# The two-helix binding site on a *Filomicrobium* signal peptide protein

## The target and its site

The target is a protein from the bacterium *Filomicrobium*, annotated only as a signal peptide protein. The sequence below may be one domain of it.

Target sequence: MINSTMTLGSSALRRGAFAVALVAGLAFSGSTFADDLSSMIKAGNSKWDAAFNSGDAAAVAKLYAEDAQVLPPGQSPVNGAEGIEKFFAGVIGAGYTDHKIETLKVTESGNLRVQTGRWQAMGPADEGGKRKAAEGSIVTVHEKQNDGTWKMQVHIFN

The binder is a 76-residue minibinder that meets the target with two of its helices, called helix 1 and helix 2 here.

Starting design: SSDFEDDDDLIDYAIEVFLRAYRKAQATDDPEERRRIIQDQIQLLQLIILLQDADDPEKRAEYRRRLEAKVERMEA

The two are predicted to dock like this:
Amino acid sequence: MINSTMTLGSSALRRGAFAVALVAGLAFSGSTFADDLSSMIKAGNSKWDAAFNSGDAAAVAKLYAEDAQVLPPGQSPVNGAEGIEKFFAGVIGAGYTDHKIETLKVTESGNLRVQTGRWQAMGPADEGGKRKAAEGSIVTVHEKQNDGTWKMQVHIFN
Amino acid sequence: SSDFEDDDDLIDYAIEVFLRAYRKAQATDDPEERRRIIQDQIQLLQLIILLQDADDPEKRAEYRRRLEAKVERMEA
Repeated sequence: MINSTMTLGSSALRRGAFAVALVAGLAFSGSTFADDLSSMIKAGNSKWDAAFNSGDAAAVAKLYAEDAQVLPPGQSPVNGAEGIEKFFAGVIGAGYTDHKIETLKVTESGNLRVQTGRWQAMGPADEGGKRKAAEGSIVTVHEKQNDGTWKMQVHIFN
Repeated sequence: SSDFEDDDDLIDYAIEVFLRAYRKAQATDDPEERRRIIQDQIQLLQLIILLQDADDPEKRAEYRRRLEAKVERMEA
């Protein structure tokens, strides 16, 4: 077996049909490891939600890697922890509250974790004092840091 | 094509493709090539989100086709 520099186009998985079908069917086996991963991701979601809901954009930004990206719907990417702090300060300042992330699925591969999920929040009050619920889909990619902690590296939502 | 039984299977595979591309970008020294790989990954995630949210059958079928084409091209 030659090292990890083999051609990437087809060698890690067979043609997609067989690999995807087998992985999907087998990967859903009940595993204590999978339950622990889901719990760790949900704890991270709660930490993110708490930071946002306390109105602390700096605390939110600390949950991201220094070179992380946030991709909001219909906007240019937000790059880096400083830009991310500014972005979420704006969202908080606009009056968004009661943020909650719900996990649909988590995939772990070595030092990476990918979550697909849903988010919800209450939007700002209009002139009549009414607030509208907001919601959408979310994907987050977390990367393990050299000190063993996990930071969000990519955060895309609609 | 019809290699995937449903949208969840395609999304699962697309996440595996994303993870491989992410590691490839980390291992790529050329900044311009790394940027191109990163753009591919972001487009892939955008298609995953679009498919996950589509409630119109025609849009869902279109996003599914685009995601299938994107993963095939990235794996080529």

The site lies mostly on target strands. Its middle is greasy, with Leu112, Val114, Val139, Val141, Val154 and Ile156. Around this lie polar and charged residues: Lys105, Thr107 and Ser109 on one side, and Arg118, Ser137 and Asn158 on another. In the starting design, helix 1 of the binder ran from Asp12, paired with Lys105, to Gln26, and helix 2 covered the site from Ile42 to Asp53.

The structures and the effects on binding described here are all model predictions; they are plausible, but none has been tested at the bench. Each design was compared with the running best, meaning the best design up to that point.

## Helix 2 near Ser137 and Arg118

The first design carried I49S. Ile49 of the binder sat in the middle of helix 2 and packed against the target's Ser137, Ile138, Val139, Ile156 and Asn158. I49S in the binder was predicted to strengthen binding to the target, and it became the running best. Ser49 hydrogen-bonded to Ser137 and Asn158 through its side chain, and to Ser137 through its backbone as well. A small polar side chain probably suits these two polar residues better than a greasy one.

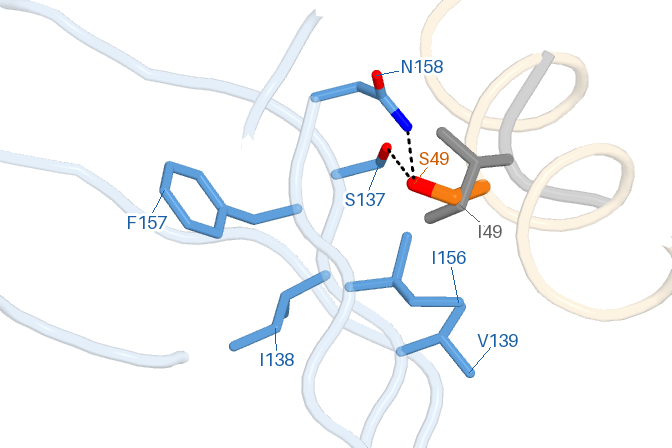
Close-up of I49S beside the target's Ser137, Ile138, Val139, Ile156, Phe157 and Asn158, with the old side chain gray, the new one orange and the target's residues blue. These views use one predicted model apiece and draw its polar contacts as dashes; the discussion ignores those that don't recur across predictions.

The next design carried D53Q, one turn further along helix 2. Asp53 formed a salt bridge with the target's Arg118, hydrogen-bonded to the backbone of Ser137 and packed on Asn158. With D53Q, the binder was expected to bind about as tightly as before, so the running best kept Asp53. Gln53 still hydrogen-bonded to Arg118 and to the Ser137 backbone, and it touched Gly136. These polar contacts may have made up for the lost charge pairing.

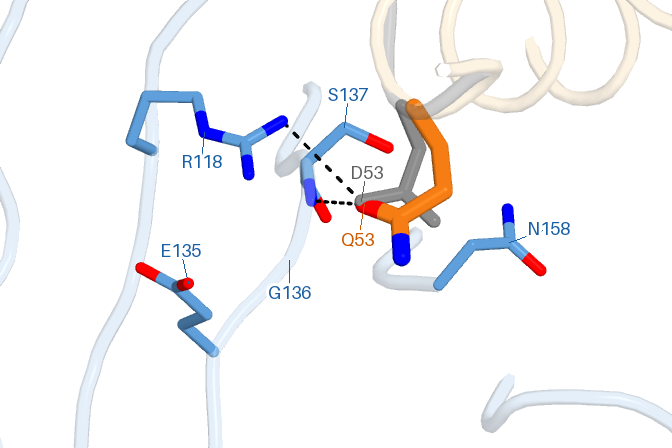
Close-up of D53Q, the old binder laid onto the new pose, with the target's Arg118, Glu135, Gly136, Ser137 and Asn158.

## The Val114–Val141 patch and the far end of helix 2

F18L changed a helix 1 residue facing the greasy middle of the site, where Phe18 packed on the target's Val114 and Val141. This mutation within the binding region was predicted to disfavor binding strongly, and it was not kept. Leu18 still packed on Val114 but no longer on Val141. The likely reason is size: leucine is smaller than phenylalanine and covered less of the patch.

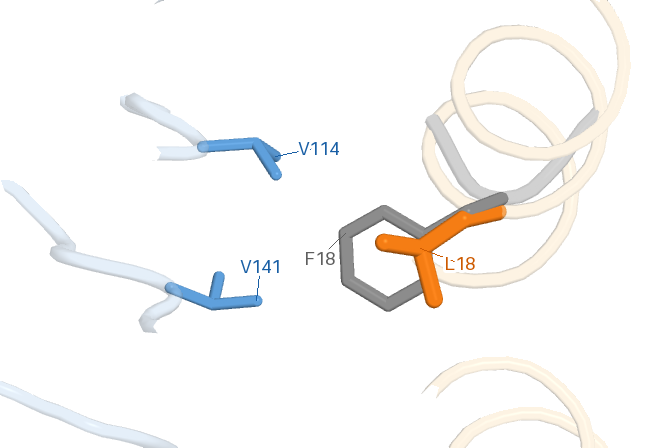
Close-up of F18L with the target's Val114 and Val141.

I42E was made near the start of helix 2, where Ile42 made only light contact with the target's Gln69, Leu71 and Ile156. I42E in the binder was predicted to weaken binding, and the running best stayed as it was. Glu42 gained a hydrogen bond to Gln69, but Leu45 lost its packing on Val139, and the backbone hydrogen bond from Gln52 to Arg118 was gone. A negative charge is probably a poor fit beside Leu71 and Ile156.

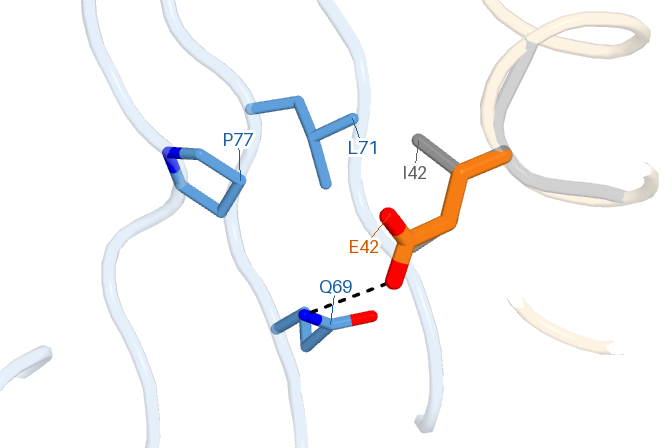
Close-up of I42E, the old binder laid onto the new pose, with the target's Gln69, Leu71 and Pro77.

L50F enlarged a helix 2 side chain that packed on the target's Asn158. With L50F, the binder was expected to bind just as tightly, and the mutation was not carried forward. Phe50 packed on Asn158 as Leu50 had, and found no other partner. The extra bulk apparently had nothing more to cover.

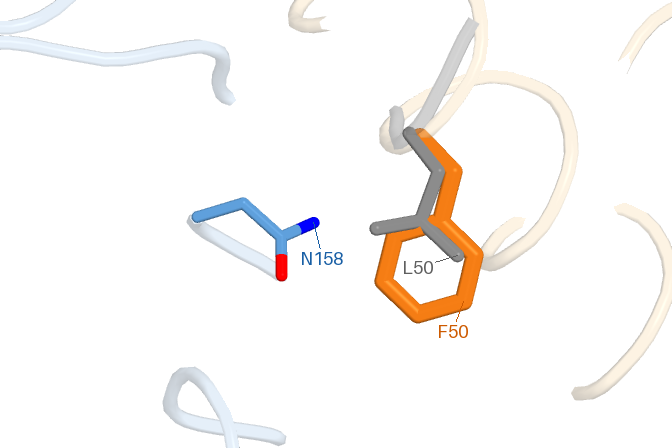
Close-up of L50F with the target's Asn158.

## Helix 1 from Lys105 to Asn111

L19N replaced a helix 1 leucine that packed on the target's Ser109 and Leu112. This change at the interface was predicted to disfavor binding strongly, and Leu19 was retained. Asn19 still packed on Ser109 but lost Leu112. A polar side chain is a weak partner for leucine, which probably explains much of the drop.

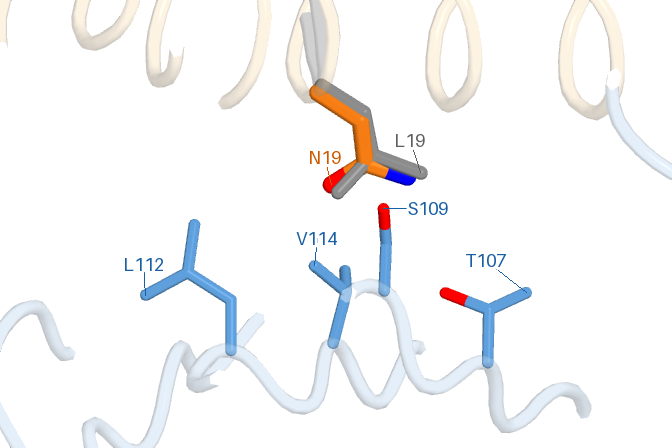
Close-up of L19N, the old binder laid onto the new pose, with the target's Thr107, Ser109, Leu112 and Val114.

F18Q returned to Phe18 and its packing on the target's Val114 and Val141. In the binder, F18Q was predicted to weaken binding by a wide margin, so Phe18 stayed. Gln18 made only slight contact with the two valines. Its polar end likely gained little from so greasy a surface.

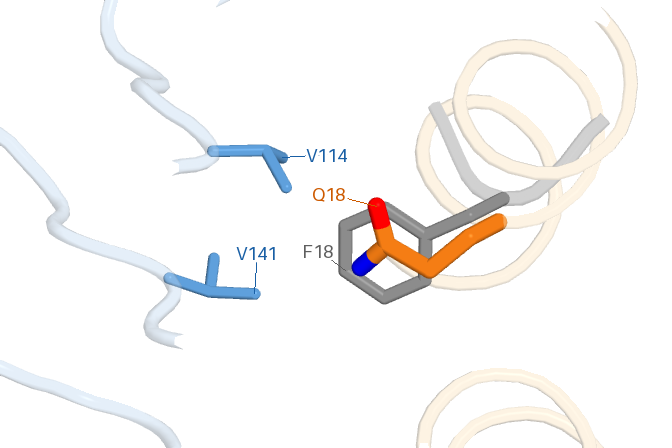
Close-up of F18Q with the target's Val114 and Val141.

R23W was made further along helix 1, where the side chain of Arg23 hydrogen-bonded to the backbone of the target's Ser109. With R23W, the binder was expected to bind less tightly, and the running best did not change. Trp23 only grazed Ser109 and Asn111 and made no hydrogen bond. A large aromatic ring seems a poor substitute here for a charged, polar side chain.

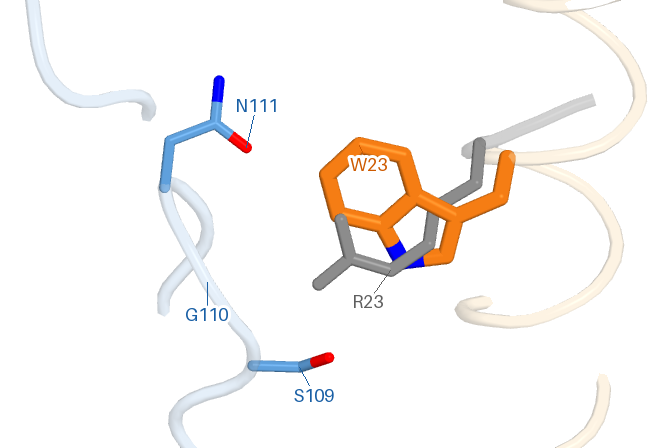
Close-up of R23W with the target's Ser109, Gly110 and Asn111.

D12V changed the residue near the start of helix 1 that formed a salt bridge with the target's Lys105. Placed there, valine was predicted to disfavor binding strongly, and Asp12 was kept. Val12 lost the salt bridge and had only faint contact with Thr107 and Val114. An uncharged side chain cannot pair with the lysine, which is the likely cause.

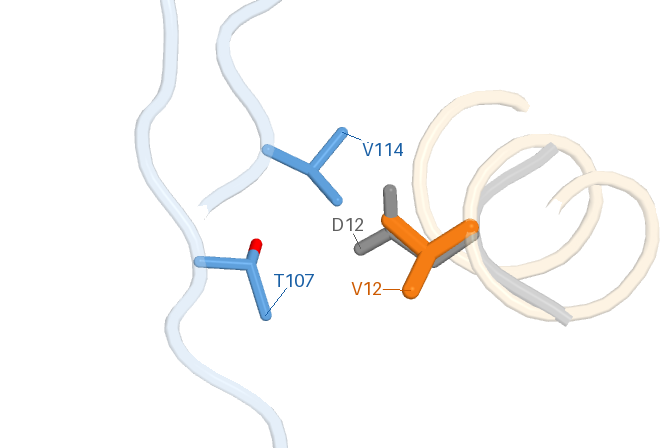
Close-up of D12V, the old binder laid onto the new pose, with the target's Thr107 and Val114.

L19F went back to Leu19, which packed on the target's Ser109 and Leu112. L19F in the binder was predicted to strengthen binding, and it was carried forward alongside I49S. Phe19 packed on Thr107, Glu108, Ser109, Leu112 and Val114. The larger aromatic side chain probably helped by covering more of this strand surface.

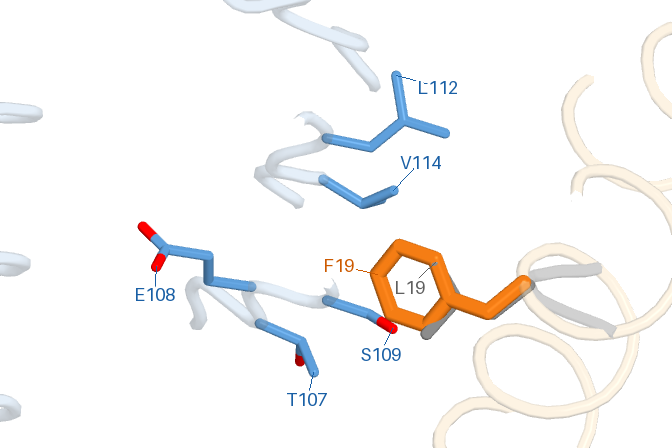
Close-up of L19F, the old binder laid onto the new pose, with the target's Thr107, Glu108, Ser109, Leu112 and Val114.

## Arg118, Val154 and Val141 with Phe19 in place

D53Q was tried again, now with Phe19 present. Asp53 had the same contacts as before: the salt bridge with the target's Arg118, the hydrogen bond to the Ser137 backbone and packing on Asn158. With D53Q, the binder was once more expected to bind about equally tightly, and Asp53 remained. Gln53 hydrogen-bonded to Arg118 and the Ser137 backbone and packed on Gly136 and Asn158. As before, the polar contacts may have offset the lost charge.

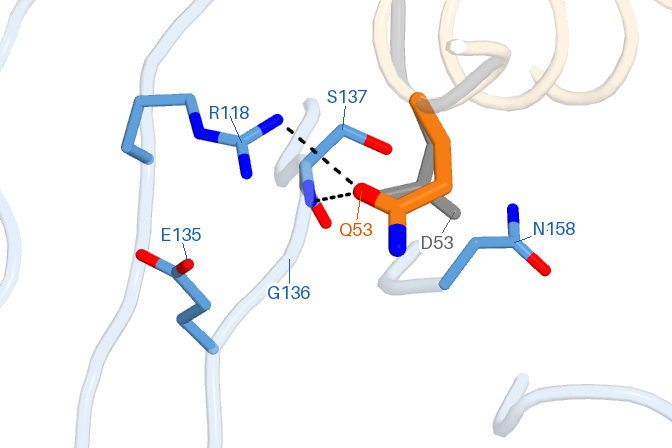
Close-up of D53Q with Phe19 present, the old binder laid onto the new pose, with the target's Arg118, Glu135, Gly136, Ser137 and Asn158.

I42L swapped one greasy side chain for another at a position that packed on the target's Leu71 and Val154. The mutation was predicted to have a neutral influence on binding, and Ile42 was kept. Leu42 held on to Val154 and exchanged Leu71 for Gln69. The two side chains are alike in size and greasiness, so a small effect is unsurprising.

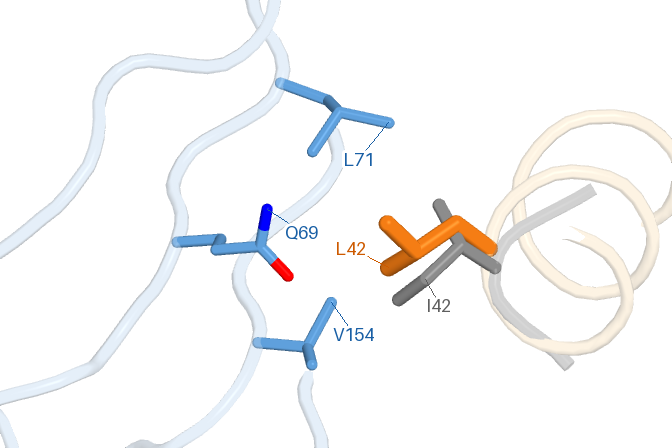
Close-up of I42L with the target's Gln69, Leu71 and Val154.

F18V shortened Phe18, which by now packed on the target's Leu112, Val114 and Val141. F18V in the binder was predicted to weaken binding, and it was dropped. Val18 had only marginal contact with Val114. Leu45 moved onto Val141 but gave up Ile156. Valine is probably too small to fill the space that phenylalanine occupied.

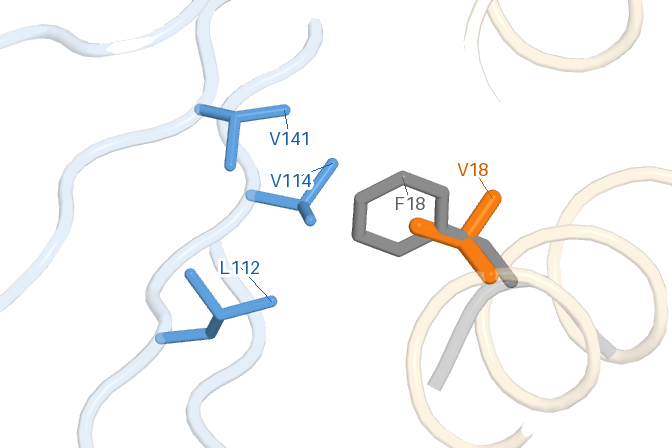
Close-up of F18V with the target's Leu112, Val114 and Val141.

## Ile15 and its neighbors on helix 1

I15M/F19Q/R23L changed three helix 1 residues at once. Ile15 packed on the target's Thr107 and Val114, Phe19 covered the stretch from Thr107 to Val114, and Arg23 hydrogen-bonded to Ser109. With the three together, the binder was expected to bind far less tightly, and none was kept. The pose shifted. Met15 touched Lys105, Thr107, Val114 and Thr116, but Gln19 kept only Val114 and Leu23 had no steady contact. The lost contacts at 19 and 23 fit the drop, though the design cannot show how much each mutation contributed.

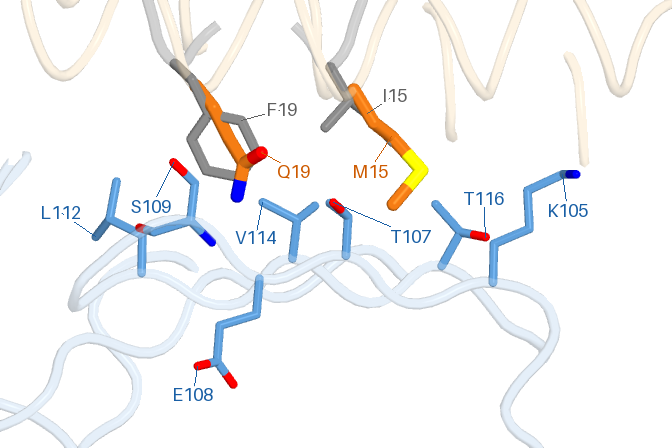
Close-up of F19Q and I15M with the target's Lys105, Thr107, Glu108, Ser109, Leu112, Val114 and Thr116.

I15A tested Ile15 alone, starting from the same packing on the target's Thr107 and Val114. Cutting this side chain back was predicted to disfavor binding, and Ile15 stayed. Ala15 kept Thr107 but lost Val114. Arg23 gained hydrogen bonds to Asn111 and the Ser109 backbone, which evidently did not compensate. Alanine is probably too small to reach both partners.

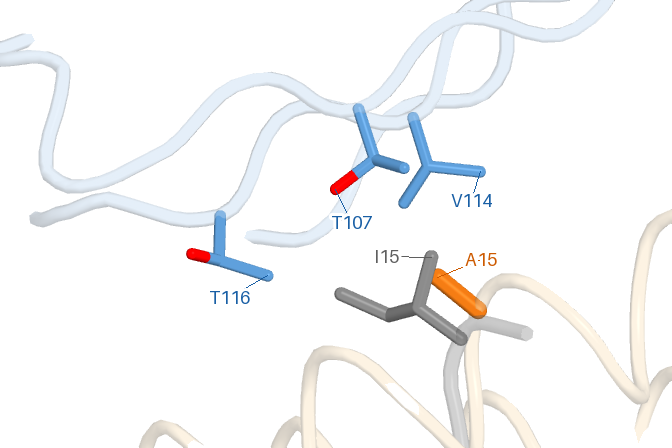
Close-up of I15A with the target's Thr107, Val114 and Thr116.

## Mutations spread over both helices

Y22H/I42L/D53Q combined a new helix 1 mutation with two helix 2 mutations already seen. Tyr22 packed on the target's Leu112 and hydrogen-bonded to Glu143, Ile42 packed on Leu71 and Val154, and Asp53 held Arg118, the Ser137 backbone and Asn158. Together in the binder, the three were predicted to strengthen binding, and all were carried forward. His22 kept Leu112 but lost Glu143, Leu42 kept Val154, and Gln53 made the same contacts as when tried with Phe19. The contacts do not explain the gain. I42L and D53Q had each looked neutral alone on this same background, so it may come from Y22H or from the combination.

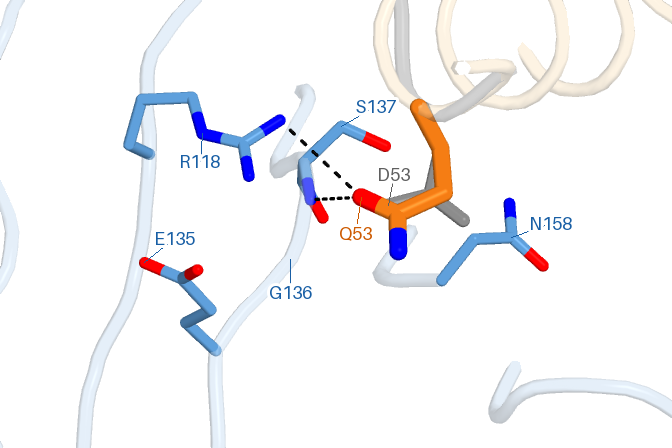
Close-up of D53Q from the Y22H/I42L/D53Q design, with the target's Arg118, Glu135, Gly136, Ser137 and Asn158.

D12P/I15A/L42K altered Asp12, in its salt bridge with the target's Lys105, Ile15, on Thr107 and Val114, and Leu42, on Val154. With these mutations, the binder was expected to bind far less tightly, and the running best stood. The model settled on no reliable placement for the variant, so its new contacts cannot be read. Losing the charge at 12 and the bulk at 15 fits the earlier results at those positions, but the share owed to L42K is unknown.

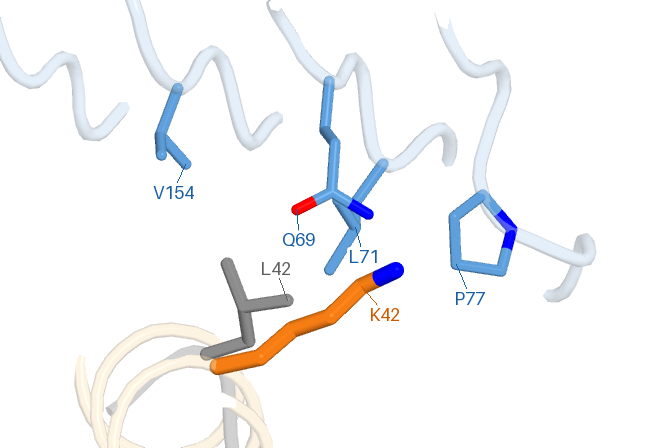
Close-up of L42K, the variant laid onto the earlier design's pose, with the target's Gln69, Leu71, Pro77 and Val154.

F19Q/S49N/Q52F changed Phe19, spread over the target's Thr107 to Val114; Ser49, hydrogen-bonded to Ser137 and Asn158; and Gln52, which packed on Thr116 and made a backbone hydrogen bond to Arg118. This set was predicted to disfavor binding, and it was not kept. The pose shifted. Gln19 kept only Ser109 and Leu112, Asn49 lost Asn158, and Phe52 packed on Leu104, Lys105 and Thr116. The smaller footprint at 19 may have contributed, but the three effects cannot be separated.

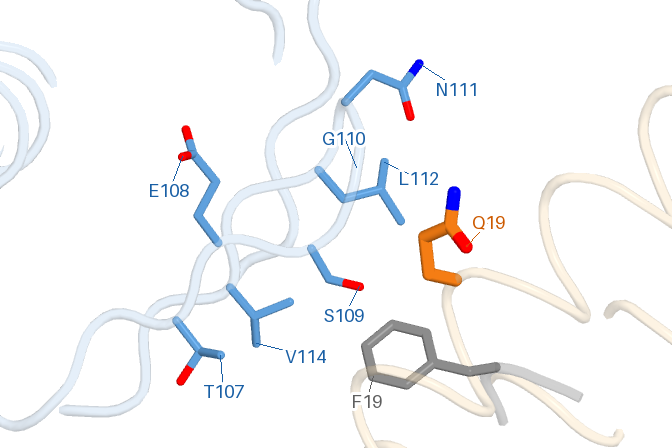
Close-up of F19Q with the target's Thr107, Glu108, Ser109, Gly110, Asn111, Leu112 and Val114.

## The overall best design

The best design overall was the one that added Y22H/I42L/D53Q to I49S and L19F. It was predicted to bind far better than the starting design, with a confidently modelled interface.

Final design: SSDFEDDDDLIDYAIEVFFRAHRKAQATDDPEERRRIIQDQLQLLQLISLLQQADDPEKRAEYRRRLEAKVERMEA

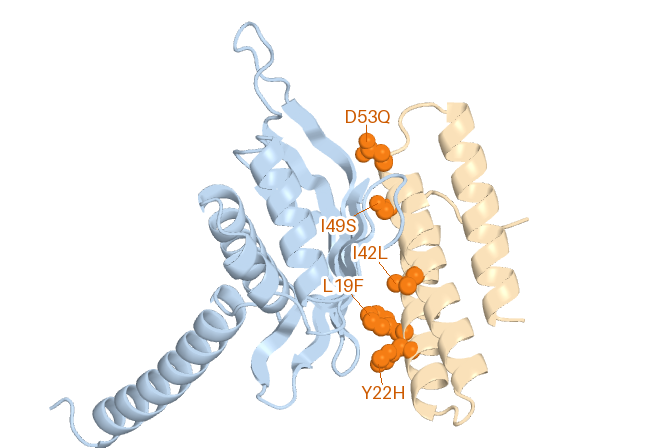
The whole final complex, with the target pale blue, the binder pale orange and the side chains that differ from the start shown as orange spheres.

## What this target wants from a binder

The predictions favor a greasy, well-filled helix 1 over the middle of the site. Position 18 wants phenylalanine against Val114 and Val141, as leucine, valine and glutamine all looked worse. Position 19 also favors phenylalanine, which beat leucine, while asparagine was much worse and glutamine appeared only in losing combinations. Position 15 needs more bulk than alanine; methionine was never tested alone.

The ends of helix 1 call for charge and polarity. Aspartate at 12 pairs with Lys105, and valine there was costly. Arginine at 23 suits Ser109 better than tryptophan does. Histidine at 22 belongs to the best design, but its own effect remains unproven.

On helix 2, position 42 accepts isoleucine or leucine but not glutamate, and lysine is doubtful. Position 49 favors a small polar serine facing Ser137 and Asn158. Position 53 tolerates aspartate or glutamine, both of which engage Arg118, and position 50 takes leucine or phenylalanine equally well.

The main things to avoid are shrinking or polarizing the side chains that cover Leu112, Val114 and Val141, and giving up the charge that faces Lys105.